A minibinder against integration host factor subunit alpha

The binder covered a surface of Sphingomonas lenta integration host factor subunit alpha formed by helices and neighbouring strands, with hydrophobic side chains bordered by charged ones. All structures and rankings here were predicted by computation, and none was measured.

Target sequence: MQAHPITASRFVRDAPSEEAALTHLELVAHVAEREQLDEKDVRRVLDAAFEAIVDRVAEDDKVVVGSFGTFKRGLKRRGPKQAKDSPRKGKLVLTPSSTMDGKLNG

Starting binder, the initial working design: SEDEDDDDDEETRRRILAGLYYIALLLVRPLRRILELRAAGLSPEEQKARLRAIIESSSEFSPDLIEIAIRVVDILIDEMDS

The predicted pose of the binder on its target:
């Protein structure tokens, strides 16, 4: 009972959940420490990058990030109480490249 | 897969953060260059011209990323000079 493999698997799942909760501030601190830069300067970079990407996506442009993927507009799923003929809200998404999709799904 | 809605939203967030992290790392060198030019006393216009030339000649940026990087540099220089 106490040596059940599920316990070890649960720790791994908790770790991804903690990483998925990574905030903007935690990202700033991480980059600043790694690159030996002032956190204020790194925050400015991240804020400016996010703003620039959102502005392009808001105009239905795409932002291709090399072989990593593409920032673009996605659509939110309607909530259960939302009228089905109402406009779907937009959201920012990053989709993997077609090469990466083939590797992940092949 | 039984929680596809939650997984989709969480995965979207993770991918956006990973993409921003990747872009932030690409912008470290431009950021250091801005700091160097500021210390050397170049005007904001001179800083922007130098950074634009560096970014446009870089093999590290795709065409879309060149446009993003130039816009980020313009914003950073203006904010630092305000």
């Amino acid at each position: 009972m106490q040596a059940h493999p599920i316990t070890a698997s649960r720790f791994v799942r908790d770790a991804p959940s903690e990483e998925a909760a990574l905030t903007h501030l935690e990202l700033v601190a991480h980059v600043a420490e790694r690159e030996q830069l002032d956190e204020k300067d790194v925050r400015r970079v991240l804020d400016a990058a996010f703003e620039a990407i959102v502005d392009r996506v808001a105009e239905d442009d795409k932002v291709v990030v090399g072989s990593f993927g593409t920032f673009k507009r996605g659509l939110k799923r309607r909530g259960p109480k939302q009228a089905k003929d109402s406009p779907r809200k937009g959201k920012l998404v990053l989709t993997p490249s077609s090469t990466m999709d083939g590797k992940l799904n092949g | 897969s039984e929680d596809e809605d939650d997984d989709d939203d969480e995965e979207t967030r993770r991918r956006i953060l990973a993409g921003l992290y990747y872009i932030a790392l690409l912008l470290v060198r431009p950021l250091r260059r801005i700091l160097e030019l500021r210390a050397a006393g170049l005007s904001p216009e001179e800083q922007k011209a130098r950074l634009r030339a560096i970014i446009e000649s870089s093999s590290e940026f795709s065409p879309d990323l060149i446009e993003i990087a130039i816009r980020v540099v313009d914003i950073l220089i203006d904010e630092m000079d305000s």

The 82-residue binder met the target through its first and third helices and the loop before the third. Every mutation below was in the binder, and each candidate was made from, and compared with, the working design, meaning the best so far.

1. Asp5Ser, Arg15Gln and Leu65Ile altered a salt bridge to target Arg77, a contact with target Leu94 and Pro96, and one with target Val65, respectively. The candidate ranked about level and was not adopted. Gln15 and Ile65 kept their partners while Ser5 lost the bridge, which therefore seemed dispensable.

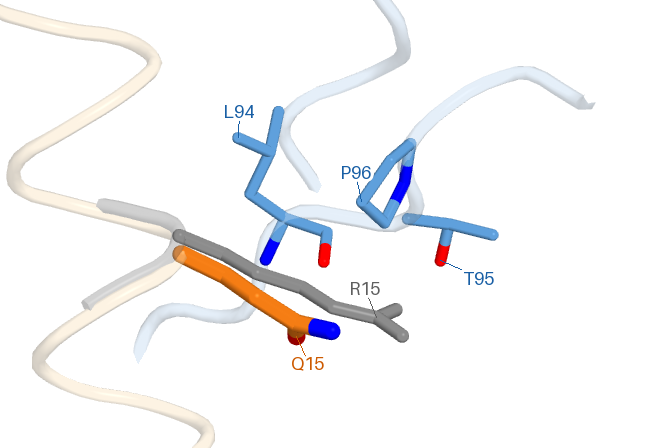
Arg15Gln beside target Leu94, Thr95 and Pro96, with the old side chain gray, the new one orange and target residues blue. Dashes in these pictures mark polar contacts in a single prediction; the description keeps to bonds found in a majority of the models.

2. Ala18Glu, Leu20Met and Leu27Ala came together. Ala18 had grazed target Phe68, while the leucines lay against target Phe50 and Val45. The result ranked far worse and could not be placed reliably on the target. A charge near an aromatic ring or lost leucine packing could each have been responsible.

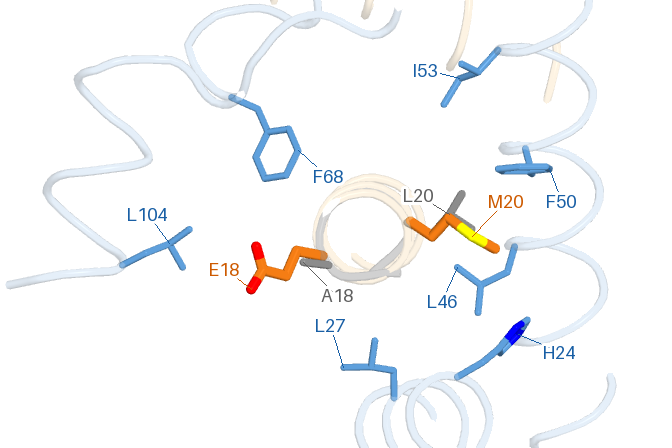
Leu20Met and Ala18Glu, with target residues including Leu46, Phe50 and Phe68.

3. Arg13Met and Leu35Asn changed residues that brushed the target's Ala20–Thr23 stretch and Asp41, respectively; Leu76Phe enlarged one resting on target Arg44 and Val45. This ranked worse. Met13 and Asn35 made no lasting contact. Phe76 additionally reached target Asp41, but binder Leu31 lost target Leu37 and Asp41, perhaps through crowding by the ring.

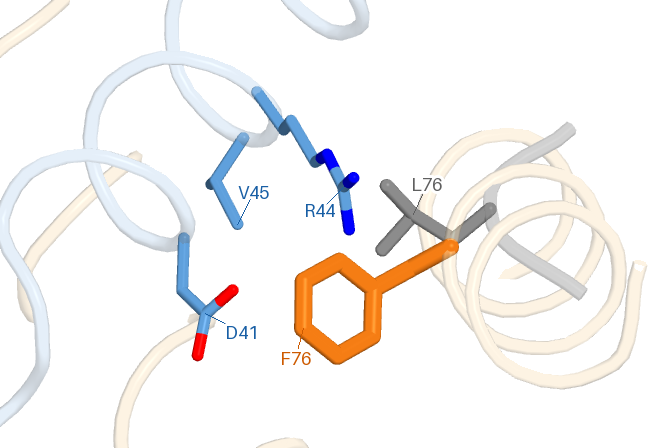
Leu76Phe beside target Asp41, Arg44 and Val45.

4. Asp5Pro, Arg13Val and Ile16Leu replaced the bridge to target Arg77, the light touch near target Thr23, and a contact with target Leu92. The candidate ranked worse. Leu16 added target Phe71, whereas Pro5 and Val13 held no partner. Proline and valine both suit helices poorly, which may have outweighed that gain.

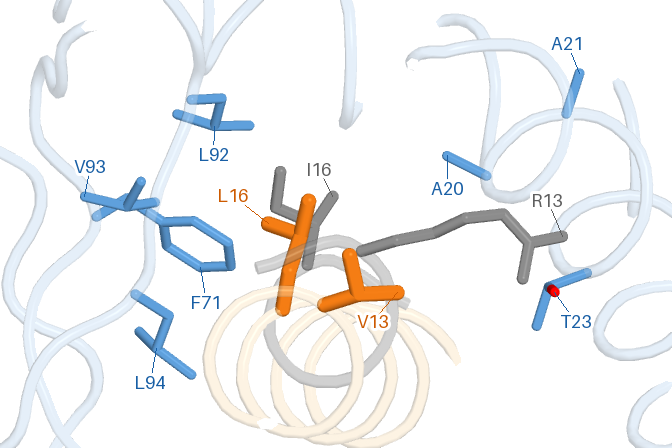
Ile16Leu and Arg13Val, with target residues including Thr23, Phe71 and Leu92.

5. Ile23Tyr changed a residue nestled against target Val65 and Phe71, and Ser62Thr a loop residue hydrogen-bonded to the backbone of target Val64. The pair ranked far worse, leaving the binder's position uncertain. Tyrosine may have fitted the isoleucine's hydrophobic site badly, though threonine could also have disturbed the loop.

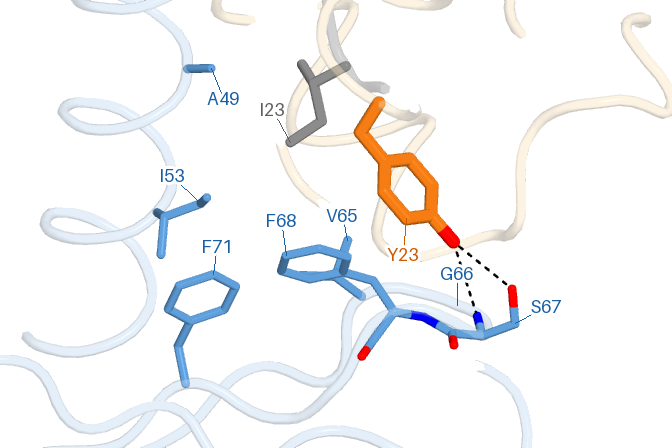
Ile23Tyr among target residues including Ile53, Val65 and Phe71.

6. Leu17Trp and Tyr21Trp brought tryptophans into the first helix. Leu17 had skimmed target Leu22 and Leu27; Tyr21 had lain on target Leu27, His30 and Val31 and hydrogen-bonded to His30 and Arg34. The candidate ranked far worse, with no dependable model of the complex. Two large rings one turn apart may not have fitted.

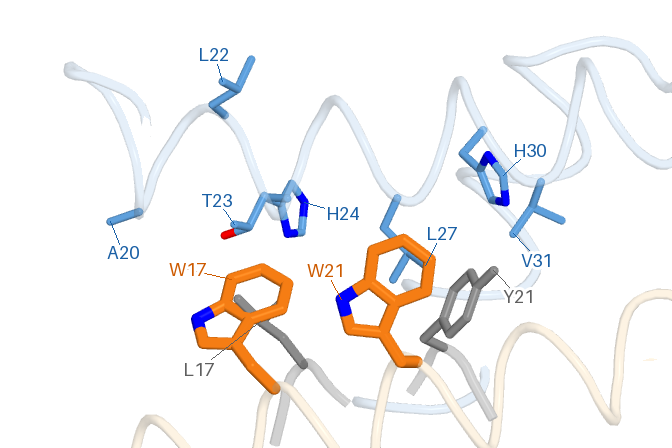
Tyr21Trp and Leu17Trp, with target residues including Leu22, Leu27, His30 and Val31.

7. Gly19Asp, Ile23Met and Ala24Val affected a glycine close to target Phe68, Phe71 and Leu94, the isoleucine against target Val65 and Phe71, and an alanine against target Leu46. Together they ranked worse. Asp19 met target Phe68, Met23 made only glancing contacts, and Val24 shifted to target Val31. Contacts with target Leu92, Val93 and Pro96 disappeared, suggesting that added bulk displaced the helix.

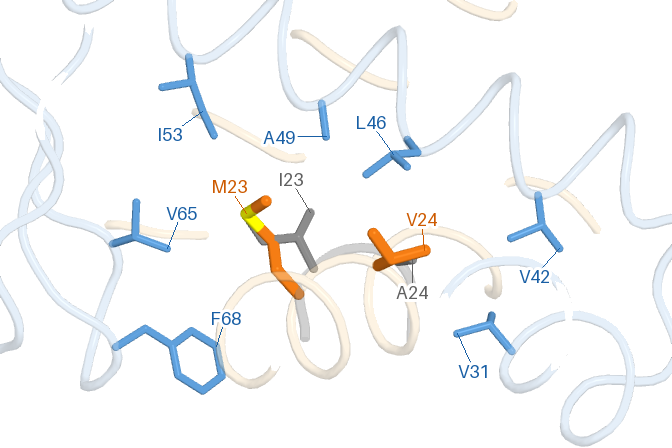
Ala24Val and Ile23Met, with target residues including Val31, Leu46 and Val65.

8. Arg13Gln and Leu76Trp revisited the residues near target Thr23 and against target Arg44 and Val45. The ranking was worse. Gln13 had no stable partner, Trp76 traded target Val45 for Asp41, and binder Ile68 and Ile75 lost target Ile53 and Ala48. The ring may have lifted the third helix, although Arg13 had been replaced alongside both aromatic substitutions here.

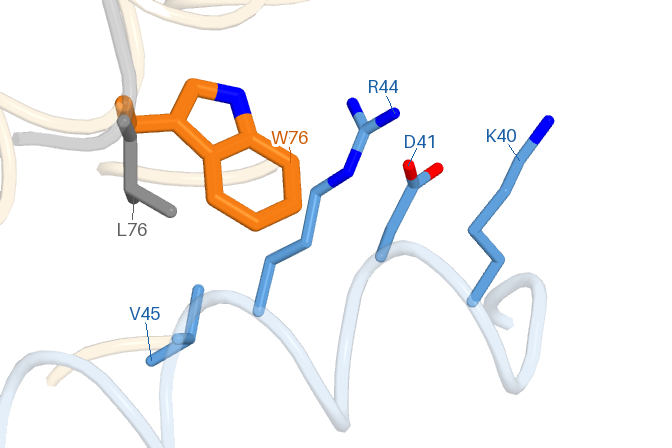
Leu76Trp beside target Lys40, Asp41, Arg44 and Val45.

9. Asp9His, Leu20Ala and Asp64His altered a salt bridge to target Lys91, the packing on target Phe50, and an aspartate that paired with target Arg56, touched Val63 and hydrogen-bonded to the Val64 backbone. This ranked far worse and gave no trustworthy docking. Losing both acids and a hydrophobic contact was probably too much at once.

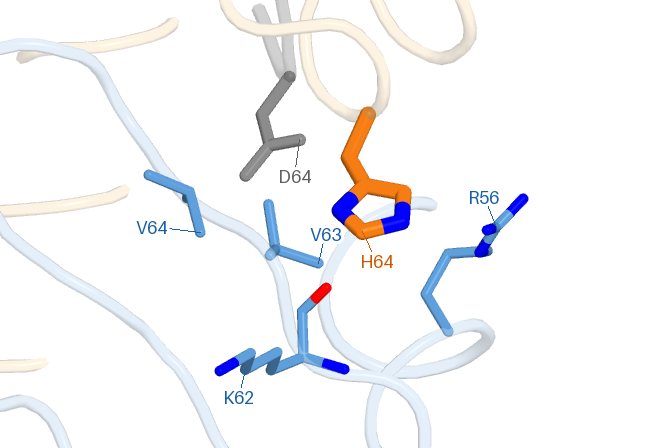
Asp64His beside target Arg56, Lys62, Val63 and Val64.

10. Ser62Asn changed the loop's link to the backbone of target Val64, while Val72Thr and Ile75Thr changed residues covering target Ala48 and, for Val72, Ala49. The candidate ranked far worse, its placement unresolved. Hydroxyls facing those alanine methyls would probably have lacked good hydrogen-bond partners.

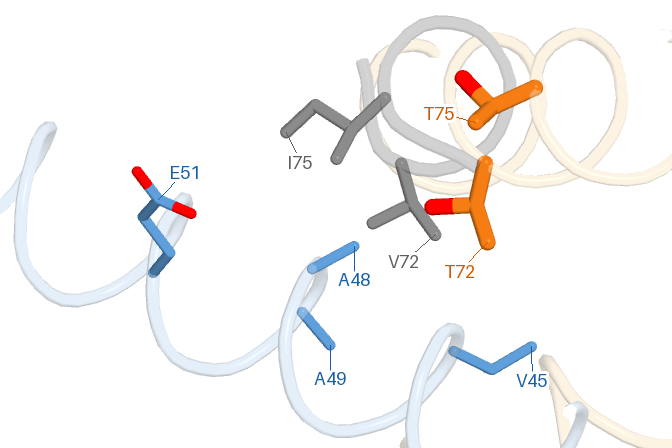
Val72Thr and Ile75Thr, with target Val45, Ala48, Ala49 and Glu51.

11. Ile23Val shortened the side chain against target Val65 and Phe71, and Leu27His put a polar ring where leucine had met target Val45. These ranked far worse, and no convincing complex emerged. Either change could have spoiled the hydrophobic fit.

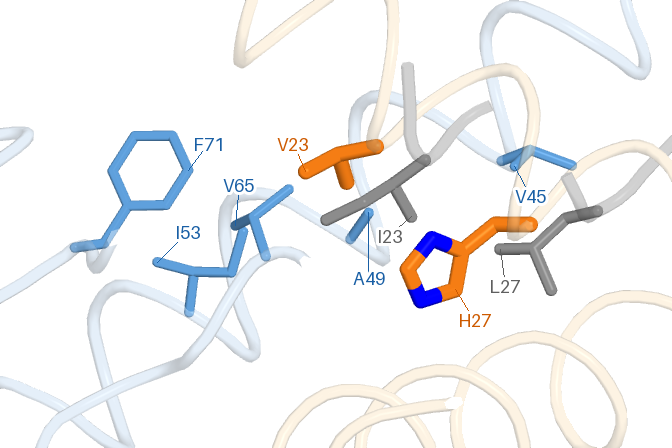
Ile23Val and Leu27His, with target residues including Val45, Val65 and Phe71.

12. Thr12Asn and Leu17Met replaced a threonine resting on target Val93 and the leucine skimming target Leu22 and Leu27. The candidate ranked better and became the working design. Asn12 kept that contact and hydrogen-bonded to the backbone of target Leu92 and Leu94, while Met17 settled against target Leu27. An amide can both donate and accept bonds at a strand edge, and methionine can bend to fit, so either may have helped.

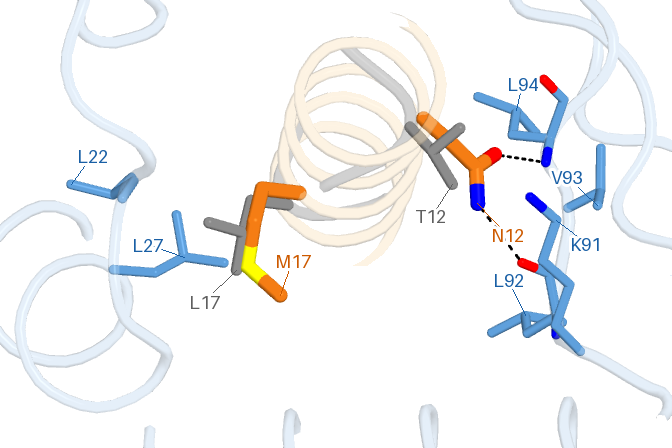
Thr12Asn and Leu17Met, with target residues including Leu27, Leu92, Val93 and Leu94.

13. Asp9Trp, Arg15Trp and Leu65Tyr put aromatics in place of the partners of target Lys91, of Leu94 and Pro96, and of Val65. The trio ranked worse. Trp15 extended its reach to target Phe68, Met100 and Leu104, but Trp9 swapped the salt bridge for contact with target Lys76, and Tyr65 merely grazed target Val64. The losses apparently outweighed the added surface.

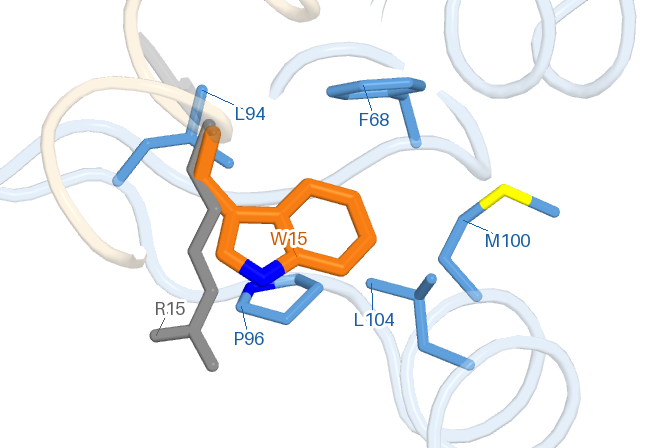
Arg15Trp among target Phe68, Leu94, Pro96, Met100 and Leu104.

14. Gly19Asn added a side chain near target Phe68, Phe71 and Leu94, and Ile23Val again trimmed the contact with target Val65 and Phe71. The outcome ranked far worse, without a credible binding position. Crowding at 19 or a cavity at 23 was plausible, but neither mutation was tested alone.

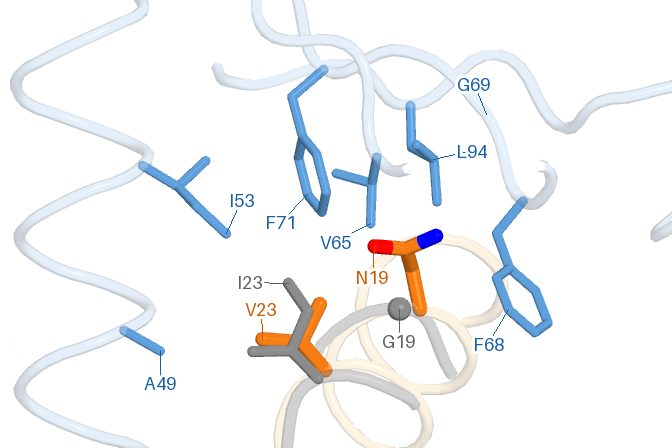
Gly19Asn and Ile23Val, with target residues including Val65, Phe68, Phe71 and Leu94.

15. Leu35Lys changed the leucine brushing target Asp41, and Asp64Ile the aspartate bonded to target Arg56 and the Val64 backbone. This candidate ranked worse. Lys35 formed a salt bridge with target Asp41, while Ile64 lay against target Arg56, Asp61 and Val63 without either polar bond. The new bridge seemingly could not compensate.

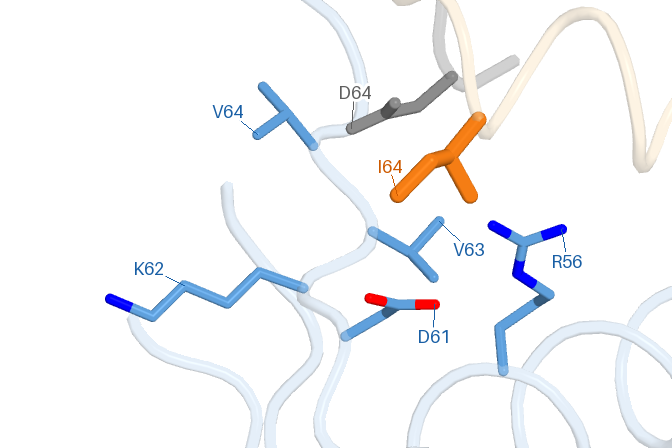
Asp64Ile, with target residues including Arg56, Asp61, Val63 and Val64.

16. Leu25Met altered a residue against target Arg34 and Glu35, and Leu26Asn one with no persistent target contact. The pair ranked far worse. Met25 added target Val31 and Asn26 stayed unengaged, while binder Leu31 and Leu65 lost target Leu37 and Val65. These modest shifts did not explain so large a drop; Leu26 may have supported the binder's own fold.

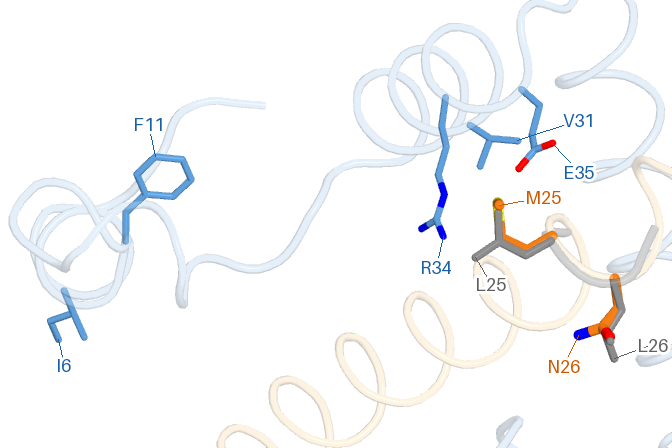
Leu25Met and Leu26Asn, with target residues including Val31, Arg34 and Glu35.

17. Asn12Lys, Leu20Phe and Tyr21Gln changed the amide bonded to the target's strand, the leucine on target Phe50, and the ring against target Ala15, Leu27, His30 and Val31. The candidate ranked far worse and could not be docked with confidence. Three established contacts had been altered, so the cause stayed open.

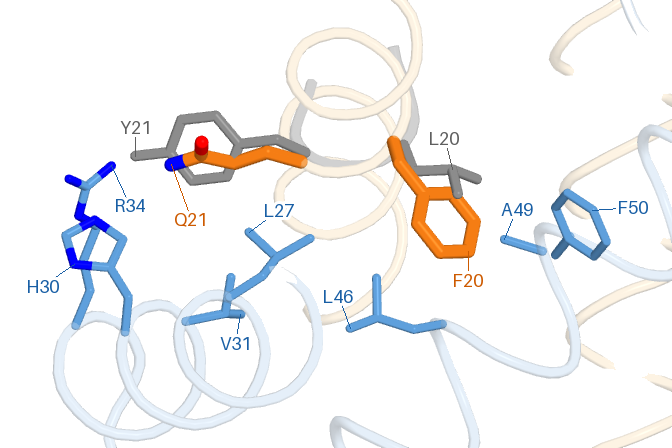
Tyr21Gln and Leu20Phe, with target residues including Leu27, His30, Val31 and Phe50.

18. Leu25Ile, Ser62Asn and Leu76Val modified the contacts with target Arg34 and Glu35, the Val64 backbone, and Arg44 and Val45, respectively. This ranked better and became the working design. Ile25 retained only target Arg34, Asn62 bonded to the backbone of target Val64 and Gly66, and Val76 kept its partners. Binder Met80 gained target Arg44, though binder Leu31 lost target Leu37. The added backbone bond and smaller residue at 76 may both have helped, and Asn62's presence here pointed to the threonines as the trouble in candidate 10.

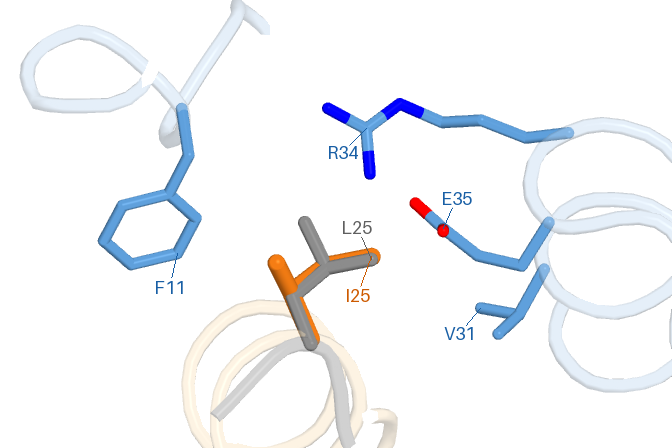
Leu25Ile beside target Phe11, Val31, Arg34 and Glu35.

Candidate 18 was the best overall, carrying Thr12Asn, Leu17Met, Leu25Ile, Ser62Asn and Leu76Val. It ranked far better than the start, with a confidently predicted interface.

Final sequence: SEDEDDDDDEENRRRIMAGLYYIAILLVRPLRRILELRAAGLSPEEQKARLRAIIESSSEFNPDLIEIAIRVVDIVIDEMDS

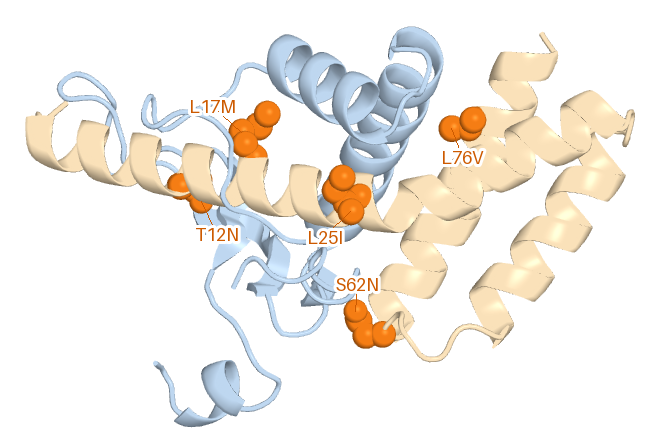
The final complex, with the target pale blue, the binder pale orange and the side chains changed from the start as orange spheres.

The predictions favored a closely fitted hydrophobic centre, though mutations always came in groups and single assignments remain inferences. On the binder's first helix, that meant Leu20 against target Phe50, Ile23 against target Val65 and Phe71, Leu27 against target Val45, and Tyr21 along the helix bearing target His30. Positions 19 and 24 were best left small, with flexible methionine at 17 and Leu26 retained. On the third helix, the predictions favored nonpolar Val72 and Ile75 over the target's alanines and a compact residue at 76.

Around that centre, they favored asparagines at binder positions 12 and 62 to hydrogen-bond with the target backbone, and aspartates at 9 and 64 facing target Lys91 and Arg56. They weighed against new bulky aromatics, polar groups in the hydrophobic centre, and exchanging those aspartates' bonds for extra contact area.